Scientist: A glutamate on the target's helix lies against a tyrosine of our antibody Fv and pairs with one of its lysines. The target is a DUF6894 domain-containing protein from Methylobacterium.

Target sequence: MPQRYFFNLVGPASAIEDPTGVEADTPDQAESEARAVITEMRASGDLPDLGAGWQLEIRDGSGRLVRSIPLG

Starting Fv: VH: QVQLQQSGAELAKPGASVNLSCKASGYTFPWSGMHWVKQRPGQGLEWIGYINPDLGIPSYNQQFKDKATLTADKSSSTAYMQLSRLTYEDSSVYYCARLGFDHPYRPIVEHVWGTGTTVTVSS VL: DVLMTQIPLSLPVSLGDQASISCRSSQNVLSSDGISYLEWYLQKPGQSPKLLIYKVSNRYSGVPDRFSGSGSGTDFTLKISRVEAEDLGVYYCFQRSEGSFTFGSGTKLEIK

A model of the two together, with the target as the first chain:
């Protein structure tokens, strides 16, 4: 069953929460889609180099951490 | 709907500085940057730079690095551009813009432009 | 720096004609992910630019299907199958690639 996943950008001193999320069938699909978005934003210049300690956190609808992707 | 409200027209003398603002309303996703674009009368578009308001990290076209300073205030959803050491060639319309696309699973930022701020440099 | 040159500078047409606008870059427009981030904009007199095409060939929301984009490498084309009055204005190509952002020189689409 598809489920909604939230993609939060988390740094050493701050966090930027995803209020909308996306539907995906599995946590692996959610991670694959997140990596594609990050790659696209970097490739298009929309995401600057954030440095050490930044991560993309994927959480489910209950707020549980499902995946964490280092960005630094 | 995302809307960008730009500050009013500026009249300045050569050598002065001006501060332009761009207030965003209606958008909820803070990841993406605010871009600034210059257009001289009867001329094409020039990309100046962008700033991510939540990160406060600007990126500049090298040609504007010593001309423009980009800042942002996350709490008021406002981006700012200061133009310094003005010359007659800085007389232009300056746009702020959100340059996002449709994404299948990240509809983060609508594509939207402000209406522009006219800066006139005259002695 | 990537330079973007558009041909022609001015394109006079009759309503209903097909129009073709070319954009040539000084370097390949190809990001490390294998995607060409090439966009087309229309700016009508007295208005802000509006996005038509992104990633070479994708129409933005609400853009009529008479607009199409194509190309690769250094050569890109915008086509309008049947020009309507609301299509008149200046067209810009735009590239973005890993923090490099460049507008083309512009092409004015106008009535003969």
């Amino acid at each position: 069953m598809p489920q909604r996943y939230f993609f939060n950008l988390v740094g050493p001193a701050s966090a930027i929460e995803d209020p909308t999320g996306v539907e995906a069938d599995t946590p692996d699909q959610a991670e694959s889609e997140a990596r594609a978005v990050i790659t696209e934003m970097r490739a298009s210049g929309d995401l600057p180099d954030l440095g050490a300690g930044w991560q993309l956190e994927i959480r489910d609808g209950s707020g549980r951490l499902v995946r964490s992707i280092p960005l630094g | 709907q995302v809307q960008l409200q730009q500050s009013g027209a500026e009249l300045a003398k050569p050598g002065a500085s001006v501060n332009l603002s761009c207030k965003a309303s209606g958008y909820t996703f803070p990841w993406s940057g605010m871009h600034w674009v210059k257009q001289r009368p009867g001329q094409g578009l020039e990309w100046i730079g962008y700033i991510n308001p939540d990160l406060g990290i600007p990126s500049y076209n090298q040609q504007f690095k010593d001309k423009a300073t980009l800042t942002a205030d996350k709490s008021s959803s406002t981006a700012y551009m200061q133009l310094s050491r003005l010359t007659y060639e800085d007389s232009s319309v300056y746009y702020c813009a959100r340059l996002g696309f449709d994404h299948p699973y990240r509809p983060i930022v609508e594509h939207v432009w402000g209406t522009g701020t006219t800066v006139t440099v005259s002695s | 720096d990537v330079l973007m040159t558009q041909i022609p500078l001015s394109l006079p047409v009759s309503l209903g004609d097909q129009a073709s606008i070319s954009c040539r870059s000084s370097q390949n427009v190809l990001s490390s992910d294998g995607i060409s981030y090439l966009e087309w904009y229309l700016q009508k007199p007295g208005q802000s630019p509006k996005l038509l095409i992104y990633k070479v060939s994708n129409r933005y929301s609400g853009v009529p299907d008479r607009f199409s984009g194509s190309g690769s490498g250094t050569d890109f084309t915008l086509k309008i199958s049947r020009v309507e009055a609301e299509d008149l204005g200046v067209y810009y190509c735009f590239q973005r690639s890993e923090g490099s952002f460049t507008f083309g020189s512009g092409t004015k689409l106008e009535i003969k």

Colleague: That glutamate is E40. Numbering is sequential along each chain; binder residues carry VH or VL, and the rest are the target's. Every structure and outcome here is computed, not measured. Each step starts from the reference, the best design so far.

Scientist: VH Y50 hydrogen-bonds to the G45 backbone, VH Y105 touches V22 and E33, and VL R96 touches S44 and pairs with D46. Would ordering VH Y50->F/VH Y105->F/VL R96->I give me a better binder?

Colleague: No, a far worse one is predicted, with no reliable pose. Losing the hydrogen bond and salt bridge may explain it.

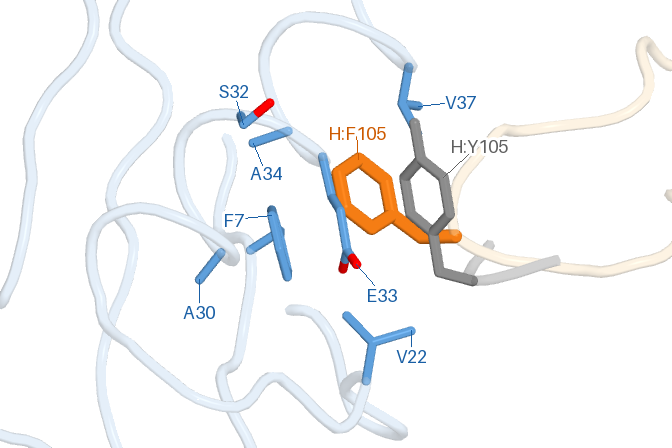
VH Y105->F near V22, E33 and V37, with the old side chain gray, the new one orange and target residues blue. Each close-up shows one of several predicted models, with close polar atoms joined by dashes; some don't hold up in repeat predictions, and the text doesn't count them.

Scientist: VH D54 touches I16, VL Y37 lies against E40, A43 and S44, and VL E98 bonds backbone to backbone with A43. In which direction does VH D54->Y/VL Y37->A/VL E98->K push binding?

Colleague: Steeply downward, in the prediction. No dependable complex forms, perhaps because alanine cannot cover the helix as a ring does.

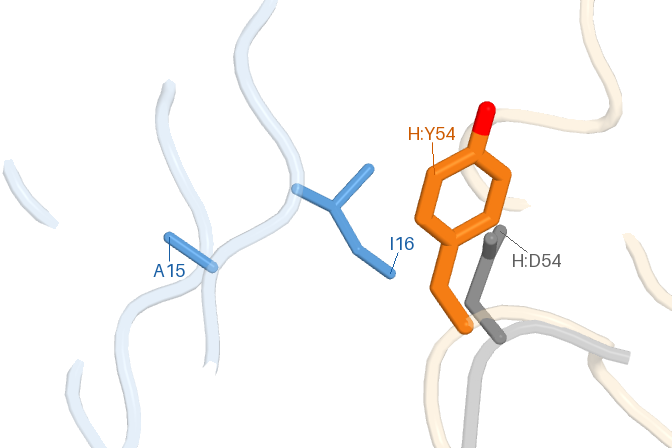
VH D54->Y beside A15 and I16.

Scientist: VH P30 touches I16, VH L55 sits among I16, P48, L50 and W54, and VL R96 pairs with D46. Does VH P30->Y/VH L55->F/VL R96->S bind more tightly than the reference?

Colleague: No, it is modelled to bind much less tightly, with its placement uncertain. The rings may crowd the hydrophobic patch, and serine cannot keep the salt bridge.

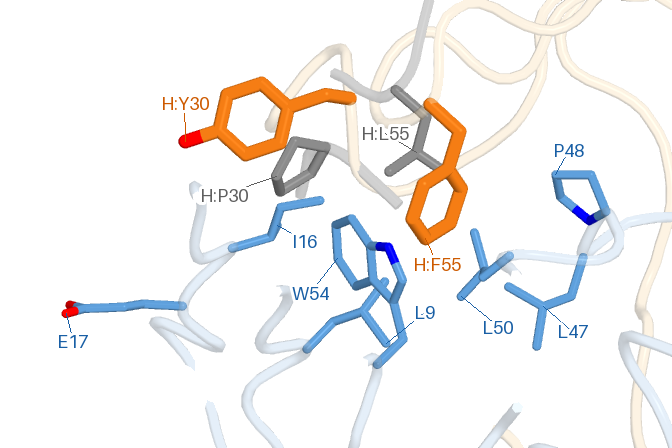
VH L55->F/VH P30->Y near I16, P48, L50 and W54.

Scientist: VL D33 touches A43, VL Y37 covers the helix, and VL R96 reaches S44 and D46. Would VL D33->F/VL Y37->F/VL R96->Q be a better binder?

Colleague: No, a much worse one is expected. Without a trustworthy pose the cause is unclear, though the charge facing D46 is gone again.

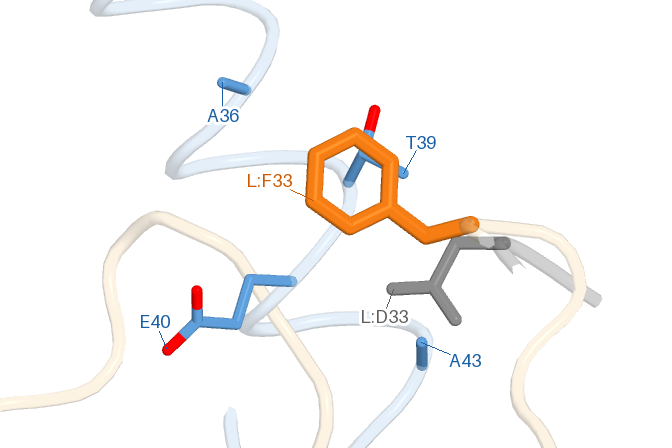
VL D33->F near A36, T39, E40 and A43.

Scientist: VH Y50 bonds to G45, VH H103 has no steady contact, and VL E98 bonds to A43. Which way does VH Y50->W/VH H103->R/VL E98->D move binding?

Colleague: Predicted binding stays about level, so the reference stands. VH W50 rests on D46, L47 and P48, VH R103 reaches V37, and VH Y105 adds Q29. VL D98 keeps the backbone bond, which needs no particular side chain. New packing may offset the lost G45 bond.

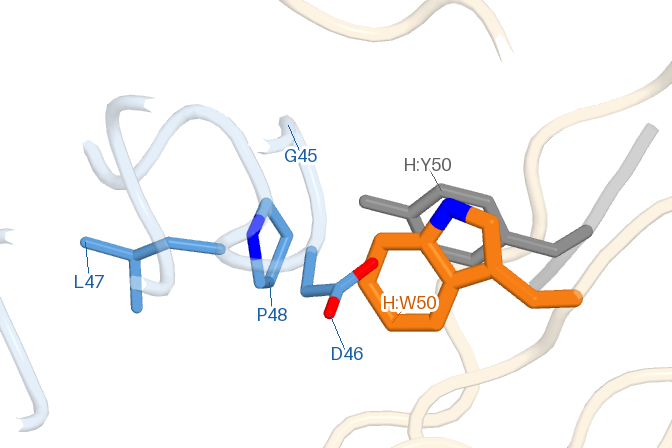
VH Y50->W beside G45, D46, L47 and P48.

Scientist: VH D54 touches I16, VH H111 nothing steadily, and VL D33 touches A43. Does VH D54->E/VH H111->G/VL D33->N bind more tightly?

Colleague: Yes, more tightly by prediction, and it becomes the reference. VH E54 keeps I16, VH G111 has no stable contact, VL N33 grazes T39 and E40, and VH L55 loses L50. These contacts hardly explain the gain, though removing a negative charge near E40 may help.

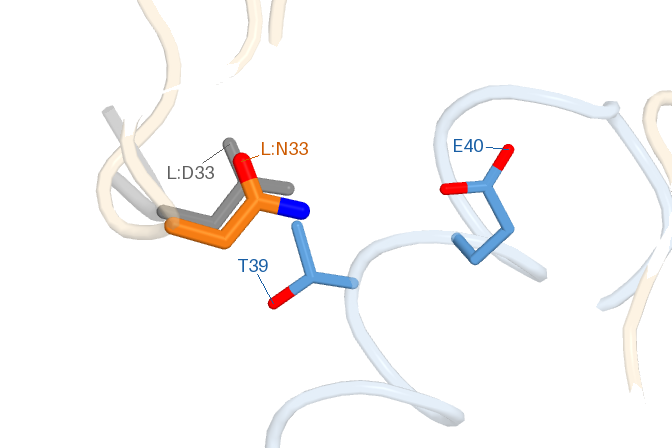
VL D33->N beside T39 and E40.

Scientist: VH L55 now meets I16, P48 and W54, VH S59 has no steady partner, and VL Y37 hydrogen-bonds to E40. Would ordering VH L55->V/VH S59->G/VL Y37->D improve on the reference?

Colleague: No, it is computed to be far worse, with no settled pose. Valine may fall short of the patch, and aspartate may repel E40.

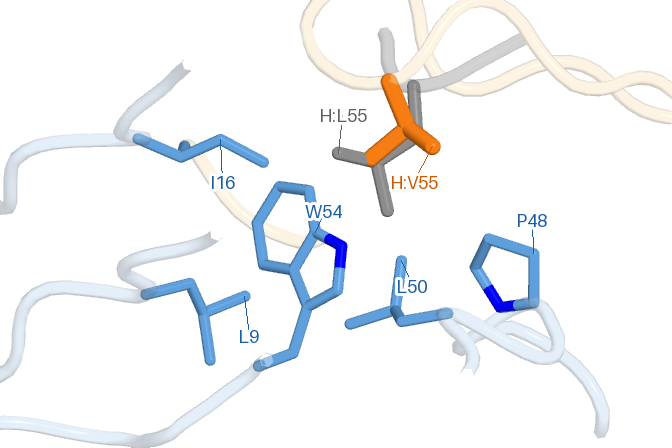
VH L55->V near L9, I16, P48, L50 and W54.

Scientist: VH I57 touches P48, VH L99 has no lasting contact, and VH Y105 now meets F7 and V37. Where does VH I57->D/VH L99->Q/VH Y105->A push binding?

Colleague: Far downward, as modelled. VH D57 and VH Q99 hold nothing steadily, and VH A105 only brushes V22 and E33. Lost hydrophobic packing probably outweighs VL E98 settling against A43.

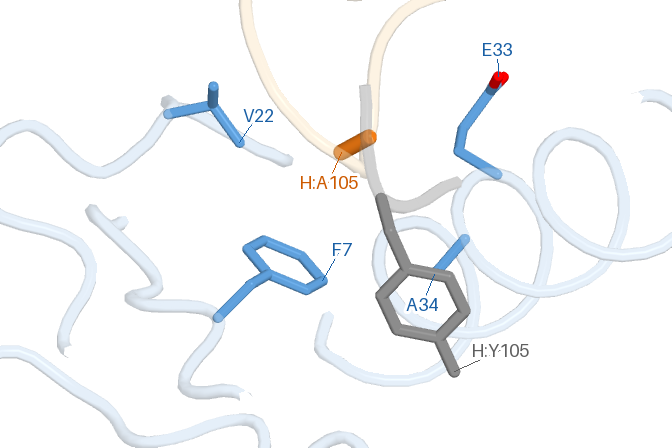
VH Y105->A near F7, V22, E33 and A34.

Scientist: VH H103 grazes E40, VL Y37 bonds to it, and VL F101 rests on G45. Does VH H103->N/VL Y37->S/VL F101->L hold the target more tightly?

Colleague: No, predicted binding is much weaker, and the pose is unreliable. Removing three rings plausibly leaves the helix and following loop poorly covered.

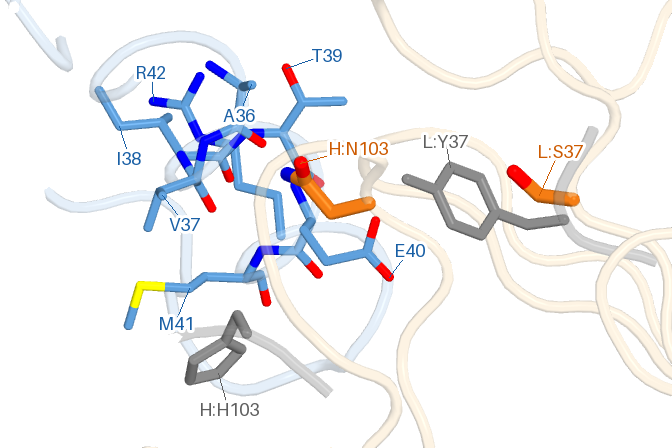
VH H103->N/VL Y37->S near V37, T39, E40 and M41.

Scientist: VH Y50 touches G45 and P48 and bonds to the L47 backbone, VH I57 touches P48, and VL R96 now just brushes A43 and S44. Would VH Y50->F/VH I57->M/VL R96->E give me a better binder?

Colleague: No, a far worse one is predicted, without a credible pose. Phenylalanine lacks the bonding hydroxyl, and glutamate may repel D46.

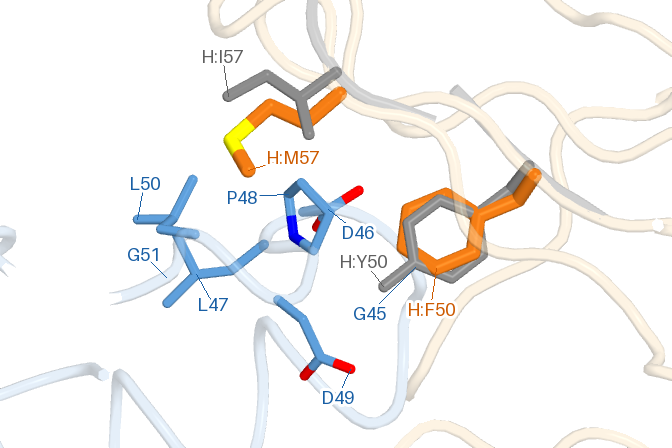
VH Y50->F/VH I57->M beside the loop from G45 to G51.

Scientist: VH G100 has no steady contact, while VH F101 and VL Y37 both meet E40. In which direction does VH G100->P/VH F101->Y/VL Y37->T take binding?

Colleague: Sharply downward, by prediction, with no clear placement. Proline could distort CDR-H3, and threonine is probably too short to reach E40.

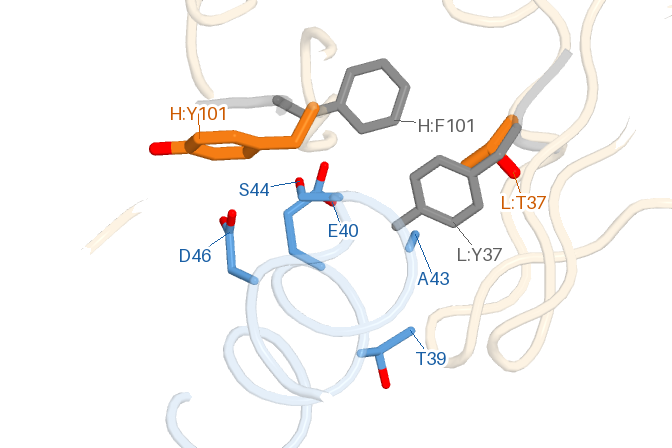
VH F101->Y/VL Y37->T near E40, A43, S44 and D46.

Scientist: VH E54 touches I16, VL L30 nothing steadily, and VL F101 touches G45. Does VH E54->D/VL L30->V/VL F101->H bind more tightly?

Colleague: No, less tightly, as computed. VH D54 keeps I16, VL H101 keeps G45, VL V30 stays unengaged, and VL E98 adds packing against A43. The contacts do not explain the loss.

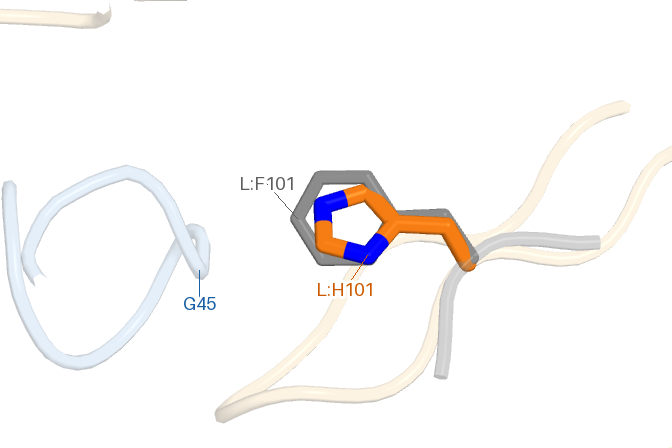
VL F101->H beside G45.

Scientist: VH G100 lacks a steady partner, VL N33 grazes T39 and E40, and VL F101 touches G45. Would ordering VH G100->L/VL N33->F/VL F101->H give me a better binder?

Colleague: Yes, a better one is predicted, and it becomes the reference. VL F33 lies against T39, E40 and A43, VL H101 keeps G45, and VH L100 has no stable contact. The pose shifts, bringing VH F29 onto P19, and VH L55 and VH I57 onto L50. A ring covering the helix is a plausible reason, but its effect is not isolated.

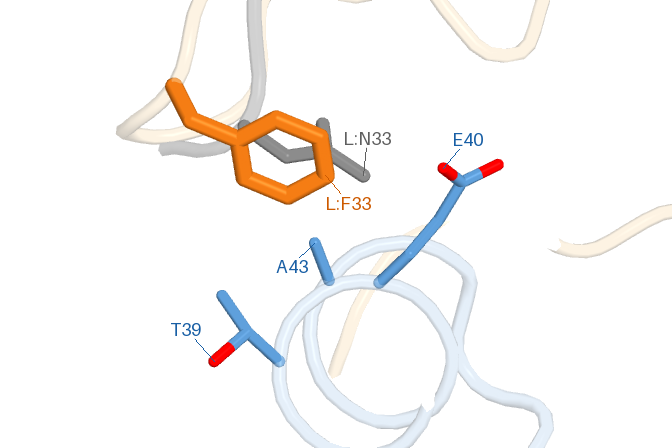
VL N33->F beside T39, E40 and A43.

Scientist: VH P30 touches I16 and P19, VH L55 meets I16, P48, L50 and W54, and VL S31 brushes A43. Which way does VH P30->D/VH L55->H/VL S31->I push binding?

Colleague: Far downward in the model, with no convincing pose. Polar side chains probably suit the greasy surface around I16 poorly.

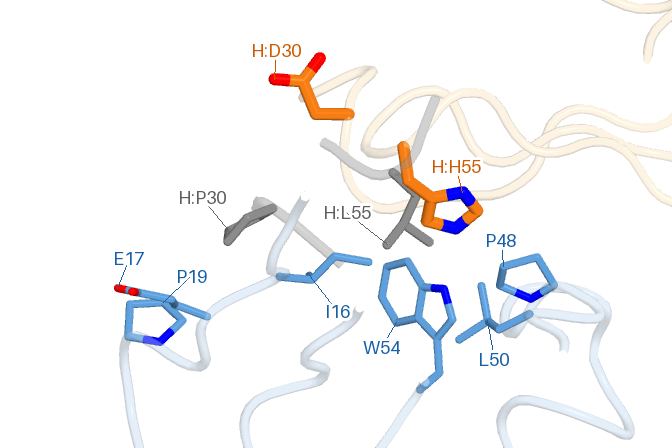
VH L55->H/VH P30->D near I16, P19, P48 and W54.

Scientist: VH Y50 bonds to the G45 and L47 backbones, VH L55 fills the I16 patch, and VL F33 covers T39, E40 and A43. Does VH Y50->K/VH L55->N/VL F33->S bind more tightly?

Colleague: No, it is expected to bind far less tightly, and its placement is unresolved. All three sites likely lose packing.

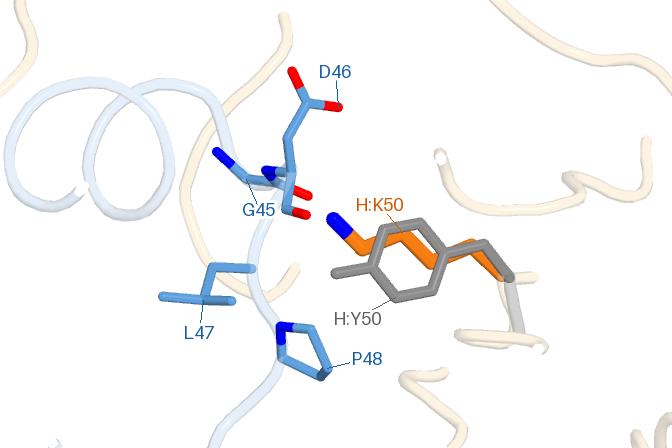
VH Y50->K beside G45, D46, L47 and P48.

Scientist: VL F33 touches E40, VL Y37 hydrogen-bonds to it, and VL K55 forms its salt bridge. Would VL F33->Y/VL Y37->L/VL K55->Q be a better binder?

Colleague: No, far worse, by prediction. VL Y33 meets A36, T39 and E40, but VL L37 keeps only S44, and VL Q55 holds nothing steadily. VH L55 and VH I57 lose L50. Depriving E40 of both polar partners is the likely cost.

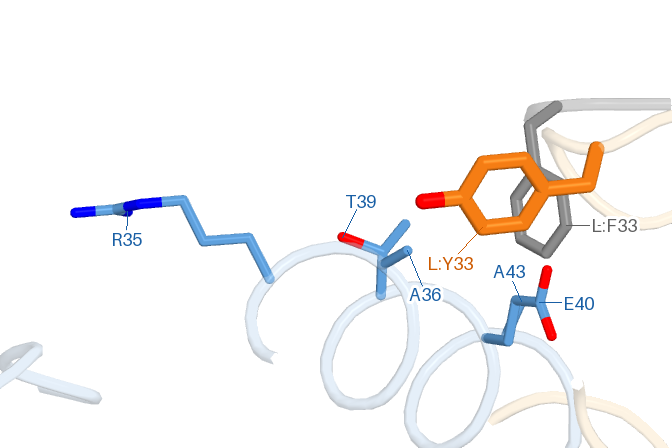
VL F33->Y near A36, T39, E40 and A43.

Scientist: VH Y27 grazes P19, VH F29 rests on it, and VL Y37 meets E40, A43 and S44. In which direction does VH Y27->R/VH F29->I/VL Y37->S push binding?

Colleague: Downward, as modelled. VH R27 and VH I29 lose P19, and VL S37 merely brushes S44. VH P30 and VH W31 leave I16, and VH R106 loses its bond to T20. VH W31 and VH Y105 gain V37 and VH I57 gains W54, apparently too little to replace the missing rings.

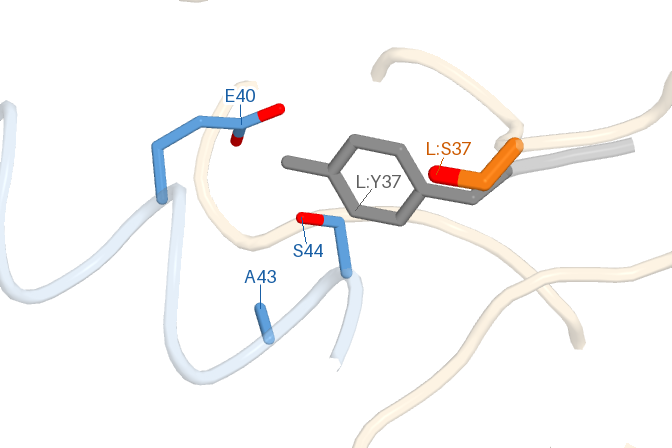
VL Y37->S beside E40, A43 and S44.

Scientist: Which design is best overall?

Colleague: The one carrying VH D54->E/VH G100->L/VH H111->G/VL D33->F/VL F101->H. It is predicted to be far better than the start, with moderate confidence in its interface.

Final Fv: VH: QVQLQQSGAELAKPGASVNLSCKASGYTFPWSGMHWVKQRPGQGLEWIGYINPELGIPSYNQQFKDKATLTADKSSSTAYMQLSRLTYEDSSVYYCARLLFDHPYRPIVEGVWGTGTTVTVSS VL: DVLMTQIPLSLPVSLGDQASISCRSSQNVLSSFGISYLEWYLQKPGQSPKLLIYKVSNRYSGVPDRFSGSGSGTDFTLKISRVEAEDLGVYYCFQRSEGSHTFGSGTKLEIK

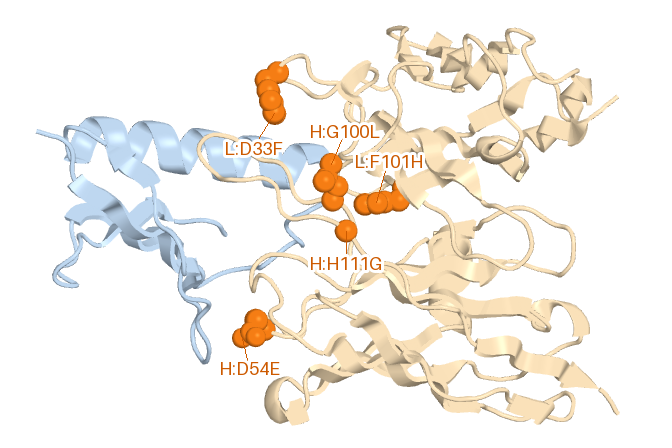
The final complex, with the target pale blue, the binder pale orange and side chains that differ from the start as orange spheres.

Scientist: What does this target want from a binder?

Colleague: The edits come in groups, so individual preferences are inferences. At the helix, the predictions favor surrounding E40 with a hydrogen-bonding ring at VL Y37, a positive charge at VL K55 and an uncharged ring at VL F33. Along the following loop, they favor VL R96 opposite D46 and an aromatic at VH 50, where tyrosine bonds to the backbone and tryptophan seems tolerated.

They also favor nonpolar cover: VH F29, VH P30 and VH W31 across P19 and I16, VH L55 and VH I57 over P48 and L50, and the ring of VH Y105 against V22. They argue against acids facing E40 or D46 and polar replacements on the hydrophobic patch. Every step that replaces VL Y37, VL R96 or VH L55 is predicted to weaken binding, so those are the first to keep.